Scientist: The target is a CBS domain-containing protein from Halobacteriaceae, with this sequence: MPPLVEDLMADDPIAIGVDASVRDAGTRLYEAAVGSLIVTSEKDVPVGIVTSTDVFRVMAETDASLSEISVSEYMSRPLLTVEADAPIRRAVRRMNEEEVEQLAIVEDYDVIGVLSRGDVIDAYEDLIKAAHVAERQPES

The starting binder is a nanobody, numbered sequentially along its chain: EVQLVESGGGQVETGGSLRLSCQASGSIYSIDSMAWFRQRPGKEREFVATIYIYGGSATYGSSVKGRFTISRDNAKSTVYLQMNSLKPEDTAVYYCYANALRRSSWGQGTQVTVSS

This is the structural model for those sequences.
């Protein structure tokens, strides 16, 4: 059975508004213990992704207060997506074709998760390890 | 999940040097950056330095720029913080941080004490 995007994705993504500050984003990332937030416009329309790495870049690129800088200035856009019931190979292909390292995962027009290339690699590494353990002979 | 183990803390005299290490294990391919933060006595946790795992570019907080260097060894899944020209105000618990889309992780912290 080939794995689907929904089998590997991080579900229940956390959102932040497009007008929120980088300080708000940093606080939300910390409080939720996540590495990314879905950026939404008014009425919860998803428009981008902001990460802890984006926050660190802001800290490096300016001495300005993080509360004075909008997440919209540093977020990744446009928001690229893949369907939750797509096979993993399709998600990887889309990341390659669009030259992105992450995708938002959608089901019925709702963003329900996020997936990175690294998540896929970690998952297959774990599957390879599990297969090797299962193949060991008792007498070995 | 990602587990982080810091080491290299300790006591040193003003003007001295220390090198901190932070080794990551678990879901290491999902990590896109690692960072050091510190918490000085009676103060809030503050940003020290960060490095992208796959681009290698590094950035520093203003209080440590020019004195501290962050670096990485991806083969060992380890990030280092070289701290030179240490001052008493660098006394703090230093925390390693790893960022991934799915989850961010903090280490337990390592104490650095700079004596006068």
């Amino acid at each position: 059975m080939p794995p689907l995007v929904e089998d590997l994705m991080a579900d229940d993504p956390i959102a932040i508004g497009v007008d929120a500050s980088v300080r708000d984003a940093g606080t939300r990332l910390y409080e939720a213990a996540v590495g990314s937030l879905i950026v939404t416009s008014e009425k919860d329309v998803p428009v981008g992704i902001v990460t802890s790495t984006d926050v660190f870049r802001v800290m490096a690129e300016t001495d300005a207060s993080l509360s004075e800088i909008s997440v919209s200035e540093y977020m990744s856009r446009p928001l690229l997506t893949v369907e939750a019931d797509a096979p993993i190979r399709r998600a990887v292909r889309r990341m390659n074709e669009e030259e992105v390292e992450q995708l938002a995962i959608v089901e019925d027009y709702d963003v329900i998760g996020v997936l990175s290339r690294g998540d896929v690699i970690d998952a297959y590494e774990d599957l390879i390890k599990a297969a090797h353990v299962a193949e060991r002979q008792p007498e070995s | 999940e990602v587990q982080l183990v810091e080491s290299g803390g300790g006591q040193v005299e003003t003007g001295g040097s220390l090198r901190l290490s932070c080794q990551a294990s678990g879901s290491i391919y999902s990590i896109d950056s690692m960072a050091w933060f510190r918490q000085r006595p009676g103060k809030e946790r503050e940003f020290v330095a960060t490095i992208y795992i796959y681009g290698g570019s590094a950035t520093y907080g203003s209080s440590v720029k020019g004195r501290f260097t962050i670096s990485r060894d991806n083969a060992k899944s380890t990030v280092y913080l070289q701290m030179n020209s240490l001052k008493p105000e660098d006394t703090a618990v230093y925390y390693c941080y790893a960022n991934a889309l799915r989850r961010s992780s903090w280490g337990q912290g390592t104490q650095v004490t700079v004596s006068s």

How does it sit?

Colleague: CDR1 meets the target helix bearing Asp122. The binder's Ala35, Phe37, Phe47, Thr50 and Tyr97 surround target Phe56, while CDR3 runs past target Gly35 and Ser36. All structures here are computed, and the outcomes come from how a prediction model rates each interface, so nothing is measured.

Scientist: Take Tyr29Glu. The binder's tyrosine lies against target Gly118, Ile121, Asp122 and Glu125, and its backbone hydrogen-bonds to Asp122.

Colleague: That is predicted to be harmful, and no reliable pose emerges. Glutamate probably loses the ring's broad contact while bringing negative charge to an acidic helix.

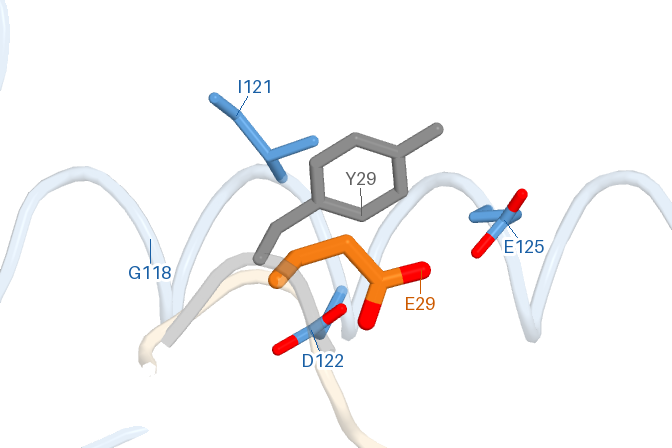
Tyr29Glu overlaid on the earlier pose by target Ile121, Asp122 and Glu125, with the old side chain gray, the new orange and target residues blue. Only one of the repeated predictions is pictured each time, with dashes for its possible hydrogen bonds; the description keeps to bonds found in a majority of the models.

Scientist: What about Ser33His/Tyr52Ser? Both original residues touch target Thr53, the serine through a hydrogen bond.

Colleague: The mutant ranks lower, and its placement is uncertain. Histidine may crowd Thr53, or shrinking the tyrosine may leave a gap.

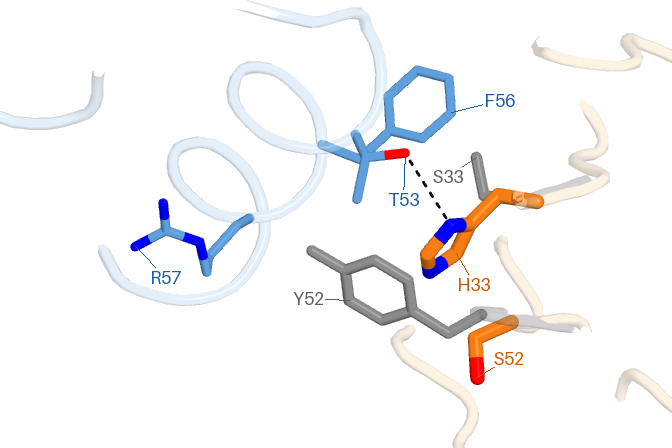
Ser33His/Tyr52Ser near target Thr53, Phe56 and Arg57.

Scientist: And Tyr29Asp/Tyr97Thr? Tyr29 covers the acidic helix, while binder Tyr97 hydrogen-bonds to target Ser52 and touches Phe56.

Colleague: Computed binding goes down, with no dependable pose. Aromatic contact is presumably lost at both sites, but the blame can't be divided.

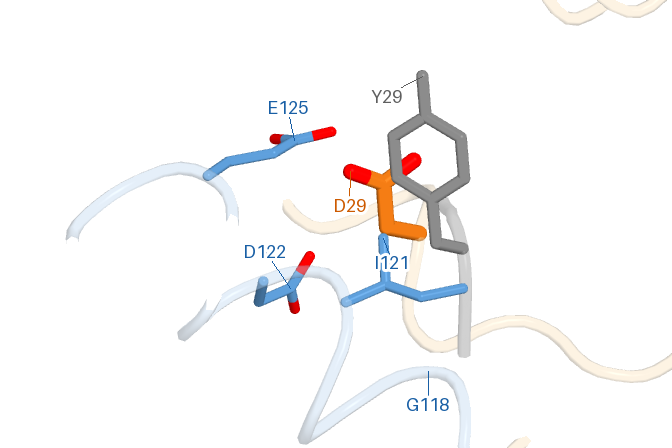
Tyr29Asp beside target Gly118, Ile121, Asp122 and Glu125.

Scientist: Next is Asn99Thr/Arg102Trp. The asparagine touches target Gly35 and hydrogen-bonds to Ser52; the arginine bonds to the backbone of target Leu8 and Met9 and touches Ala10.

Colleague: The pair is computed to be unfavorable, and the complex is poorly defined. Threonine may not reach Ser52, or the rigid tryptophan may fit badly.

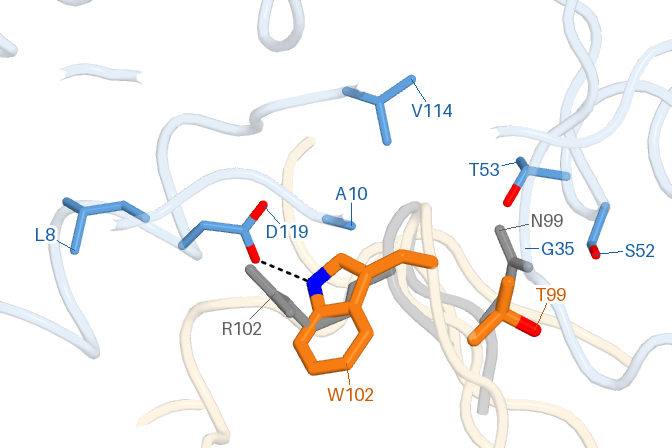
Asn99Thr/Arg102Trp with target Leu8, Ala10, Gly35 and Ser52.

Scientist: How about Asn99Gln alone, at that same contact with target Gly35 and Ser52?

Colleague: It ranks lower, without a trustworthy pose. Glutamine keeps the amide but adds a methylene, so side-chain length seems to matter here.

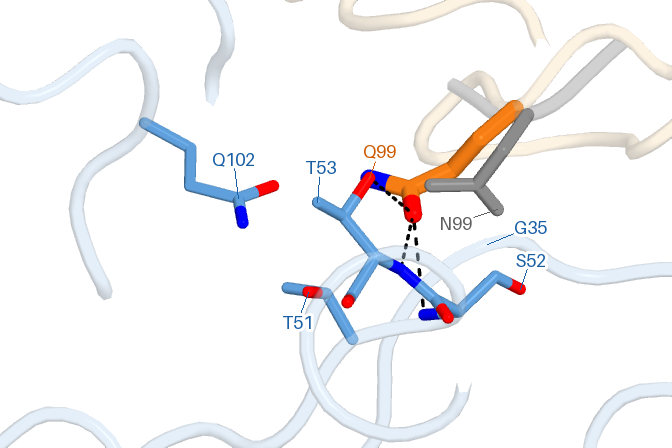
Asn99Gln near target Gly35, Thr51 and Ser52.

Scientist: Tyr29Leu puts an aliphatic side chain where the ring meets target Gly118 and Ile121. What happens?

Colleague: Computed binding drops, and the docking becomes uncertain. Leucine is uncharged, so repulsion can't be the whole story at this position; the flat ring probably matters.

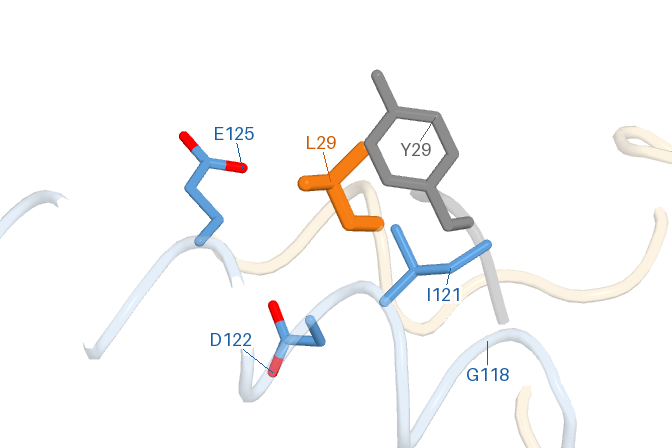
Tyr29Leu beside target Gly118, Ile121, Asp122 and Glu125.

Scientist: And Ile28Leu? The binder's isoleucine only grazes target Asp122.

Colleague: It is predicted to be harmful, leaving no reliable pose. The contacts don't explain that, though isoleucine might help shape CDR1.

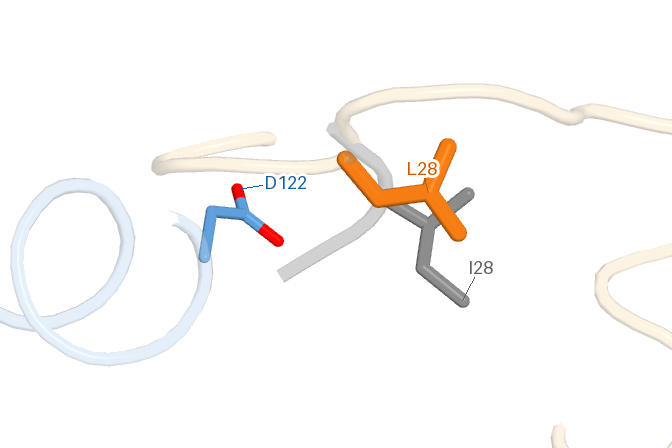
Ile28Leu overlaid on the earlier pose near target Asp122.

Scientist: Consider Ser27Ala/Tyr97Gly. The serine rests against target Asp122, and the tyrosine spans target Ser52 and Phe56.

Colleague: This mutant ranks lower and can't be placed with confidence. Glycine removes both ring and hydroxyl, a plausible cause, although the alanine could contribute.

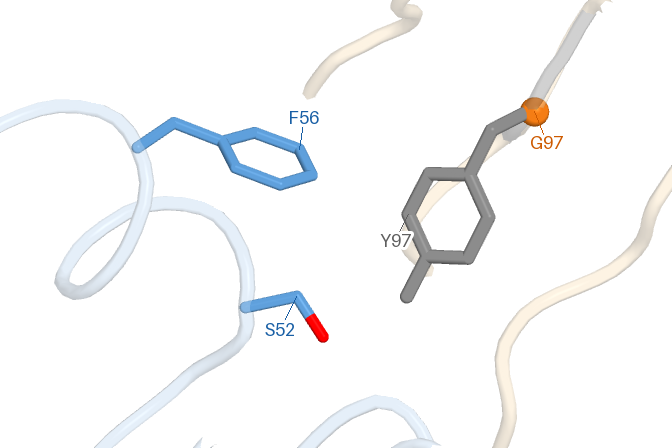
Tyr97Gly overlaid on the earlier pose by target Ser52 and Phe56.

Scientist: What of Tyr29Ser, where the ring covers the target helix from Gly118 to Glu125?

Colleague: It is computed to be unfavorable, with an uncertain pose. A hydroxyl alone apparently can't replace tyrosine, and every substitution here is consistent with a need for its broad surface.

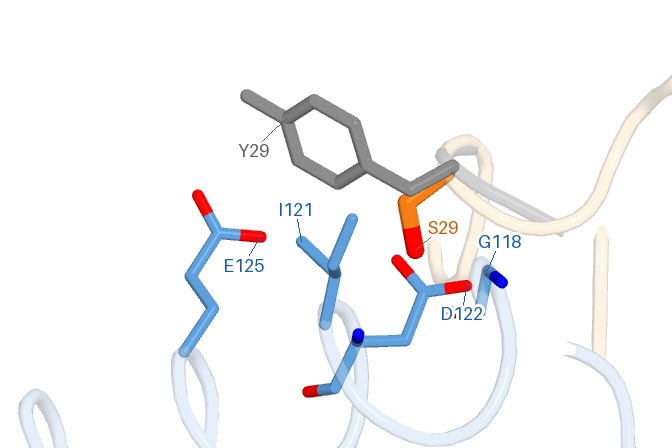
Tyr29Ser overlaid on the earlier pose by target Gly118, Ile121, Asp122 and Glu125.

Scientist: Now Arg102Met. The arginine bonds to the target backbone at Leu8 and Met9 and contacts Ala10.

Colleague: It is predicted to be harmless, ranking about level, so the starting design stays the incumbent. Methionine lies against target Ala10, Pro13 and Val114. Binder Leu101 gains backbone bonds to target Gly35 and Ser36, while binder Ser33 loses packing against Thr53. The new contacts may offset the lost ones.

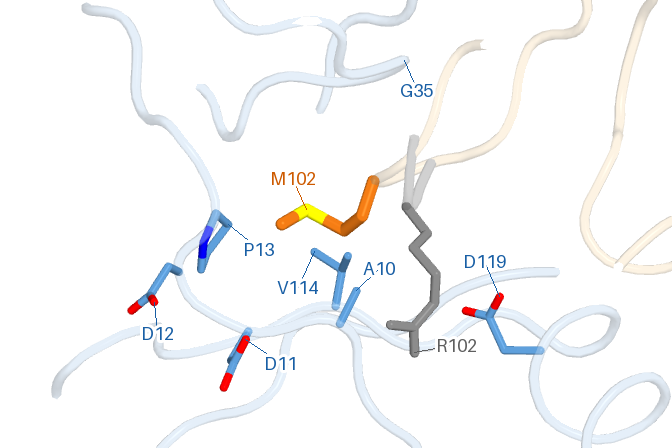
Arg102Met near target Ala10, Pro13 and Val114.

Scientist: And Tyr52Gln/Leu101Glu? The tyrosine touches target Thr53. The leucine nestles among target Gln102, Val114 and Ser116, its backbone bonded to Ser36.

Colleague: Computed binding goes down, and no convincing pose remains. Burying a carboxylate in leucine's place is probably costly, but the glutamine may share responsibility.

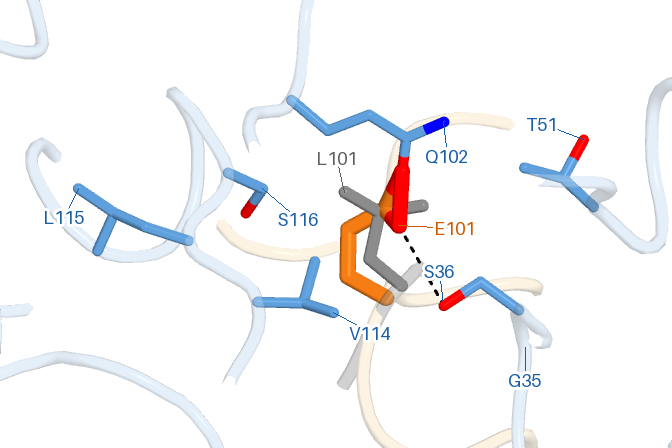
Leu101Glu among target Ser36, Gln102, Val114 and Ser116.

Scientist: How does Ala35Phe/Arg103Met fare? The alanine contacts target Phe56; the arginine just brushes target Ala33, Val34 and Gly35.

Colleague: It ranks lower, with doubtful docking. A new ring may occupy the space Phe56 needs, though the methionine's effect is unknown.

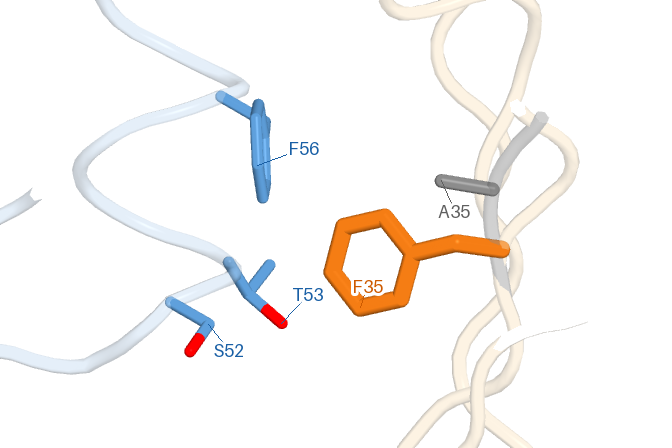
Ala35Phe near target Ser52, Thr53 and Phe56.

Scientist: Next, Ser27Lys, replacing the serine that rests against target Asp122.

Colleague: That is predicted to be helpful and becomes the incumbent. Lysine keeps the Asp122 contact and forms a salt bridge with target Asp126, so complementary charge is the likely reason.

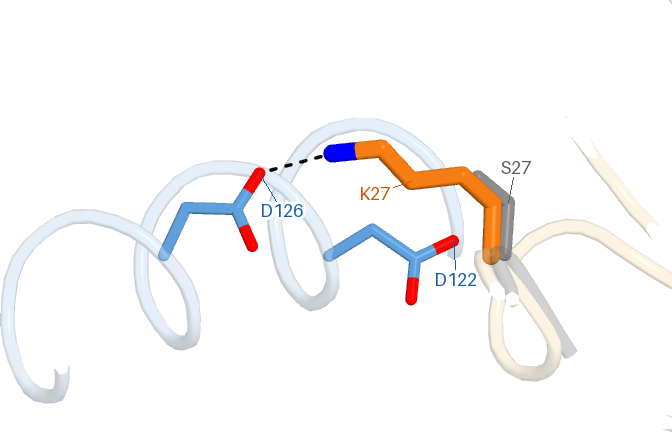
Ser27Lys with target Asp122 and Asp126.

Scientist: What about Ser104Gln on that design? The serine hydrogen-bonds to the backbone of target Ala33.

Colleague: Computed binding goes up, and the mutation is kept. Glutamine bonds to the backbone of target Leu29 and Val34 and lies against Ala33 and Val34. Binder Leu101 gains a backbone bond to target Ser36, while binder Tyr97 loses packing against Ser52. The longer amide seems to reach backbone groups that serine can't.

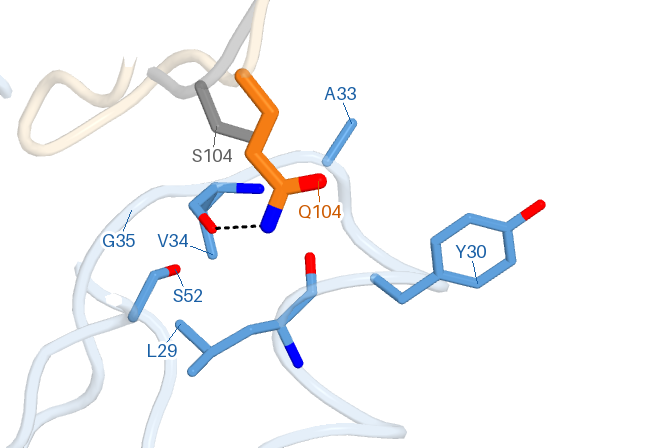
Ser104Gln near target Leu29, Ala33 and Val34.

Scientist: Then Tyr52Leu/Thr59Pro? The tyrosine contacts target Thr53, and the threonine target Ala60.

Colleague: The mutant ranks higher, so both carry forward. Leucine only skims Thr53, and proline lightly touches target Arg57 and Ala60. Such sparse contacts don't explain the gain; proline might stiffen the end of CDR2.

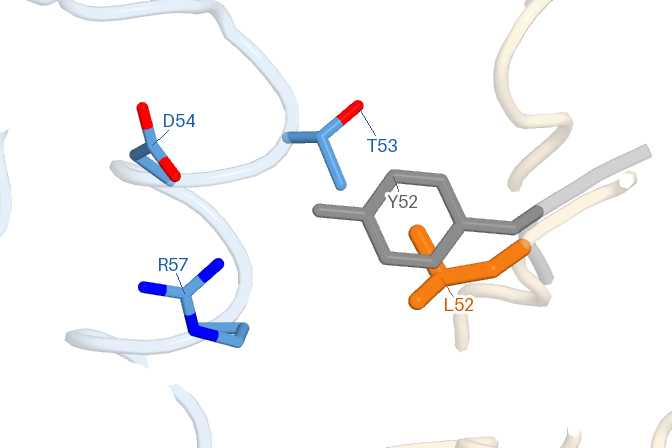
Tyr52Leu near target Thr53, Asp54 and Arg57.

Scientist: And Ile28Tyr/Asn99Trp? The isoleucine grazes target Asp122, while the asparagine now hydrogen-bonds to both target Ser52 and the Gly35 backbone.

Colleague: That is computed to be strongly unfavorable, with no credible pose, and the incumbent stands. Tryptophan probably overfills a site sized for asparagine, but the tyrosine could also disturb CDR1.

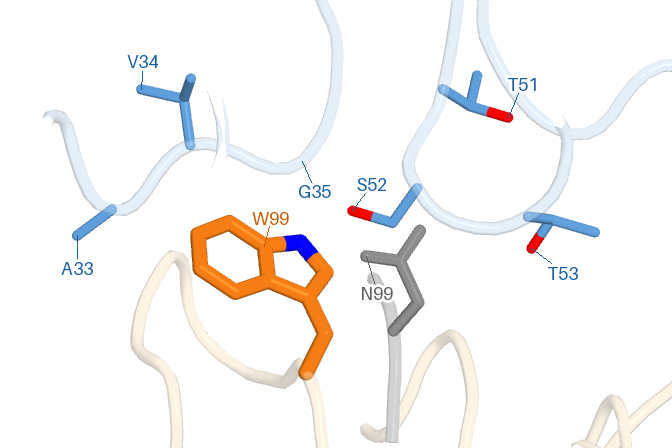
Asn99Trp near target Val34, Gly35 and Ser52.

Scientist: What about Lys27Ser/Thr50Ala? The lysine touches target Asp122 and pairs with Asp126; the threonine contacts target Phe56.

Colleague: The pair is predicted to be helpful and gives the new incumbent. Serine keeps the Asp122 contact without the salt bridge, and alanine still touches Phe56. Binder Asp32 gains a hydrogen bond to target Thr53, binder Ser33 meets Phe56, and binder Leu52 meets target Arg57, though binder Ala100 loses its backbone bond to Gly35. Alanine may let Phe56 settle closer, but neither mutation is isolated here.

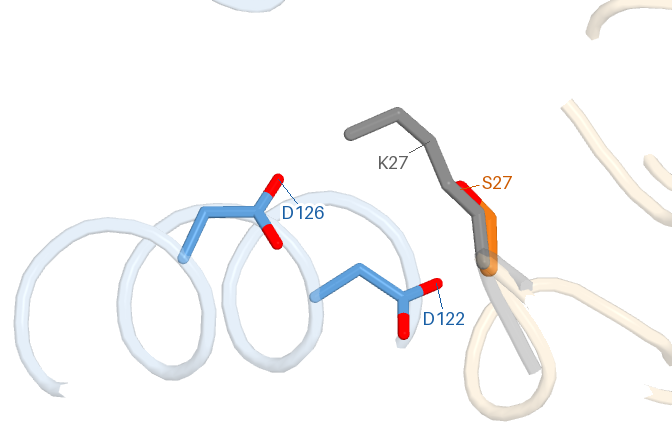
Lys27Ser with target Asp122 and Asp126.

Scientist: And Ser57Met/Ala100Ser? The serine is marginally in contact with target Ala60, as the alanine is with target Gly35.

Colleague: This mutant ranks higher and takes over. Methionine stretches along target Arg57, Ala60 and Glu61, while the new serine brushes target Gly35 and Ser36. Wider coverage of the helix is a plausible reason, though serine may contribute.

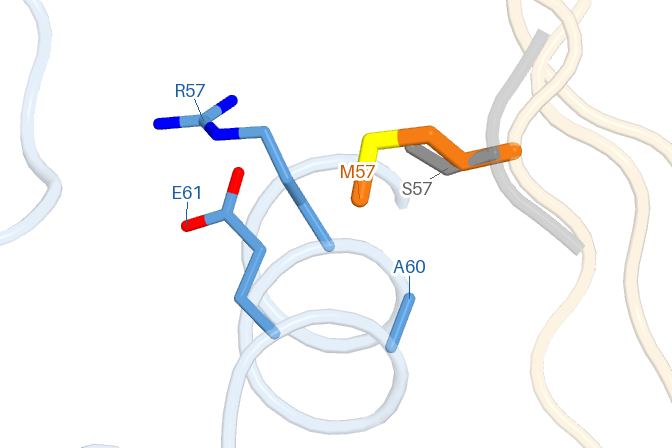
Ser57Met with target Arg57, Ala60 and Glu61.

Scientist: Which design is best overall?

Colleague: That one, carrying Thr50Ala/Tyr52Leu/Ser57Met/Thr59Pro/Ala100Ser/Ser104Gln, with position 27 back to serine. It ranks far higher than the start, and its predicted interface is confident. Its sequence is: EVQLVESGGGQVETGGSLRLSCQASGSIYSIDSMAWFRQRPGKEREFVAAILIYGGMAPYGSSVKGRFTISRDNAKSTVYLQMNSLKPEDTAVYYCYANSLRRQSWGQGTQVTVSS

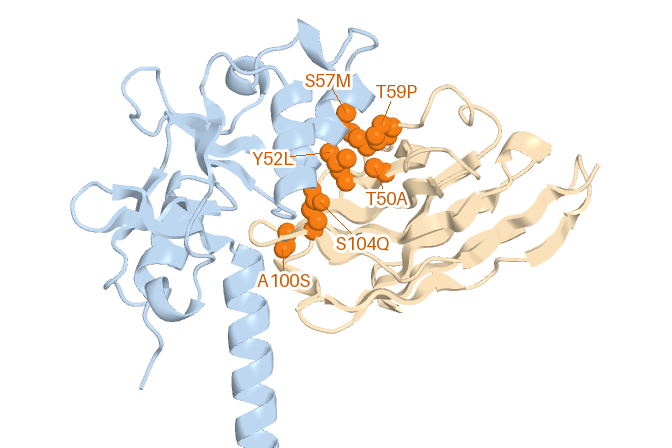
The final complex, with the target pale blue, the binder pale orange and side chains that differ from the start as orange spheres.

Scientist: So what does this target want from a binder?

Colleague: The predictions favor a roomy, mostly nonpolar cradle for target Phe56, with the binder's aromatic Phe37, Phe47 and Tyr97 around its small Ala35 and Ala50. Binder Leu52, Met57 and Pro59 extend the cover along that helix, although each arrived with another mutation.

On the acidic helix, they favor binder Tyr29, flanked by Ile28 and by Ser30, which hydrogen-bonds to target Asp122. Lysine at binder position 27 can help but appears dispensable. In CDR3, they favor the short amide of Asn99, hydrophobic Leu101, and the longer amide of Gln104 reaching the target backbone; position 102 accepts arginine or methionine.

The predictions argue against acidic, small or aliphatic replacements for binder Tyr29 and against resizing Asn99. On evidence from paired mutations only, they also discourage shrinking Tyr97, adding bulk at binder position 35 and placing an acid at 101.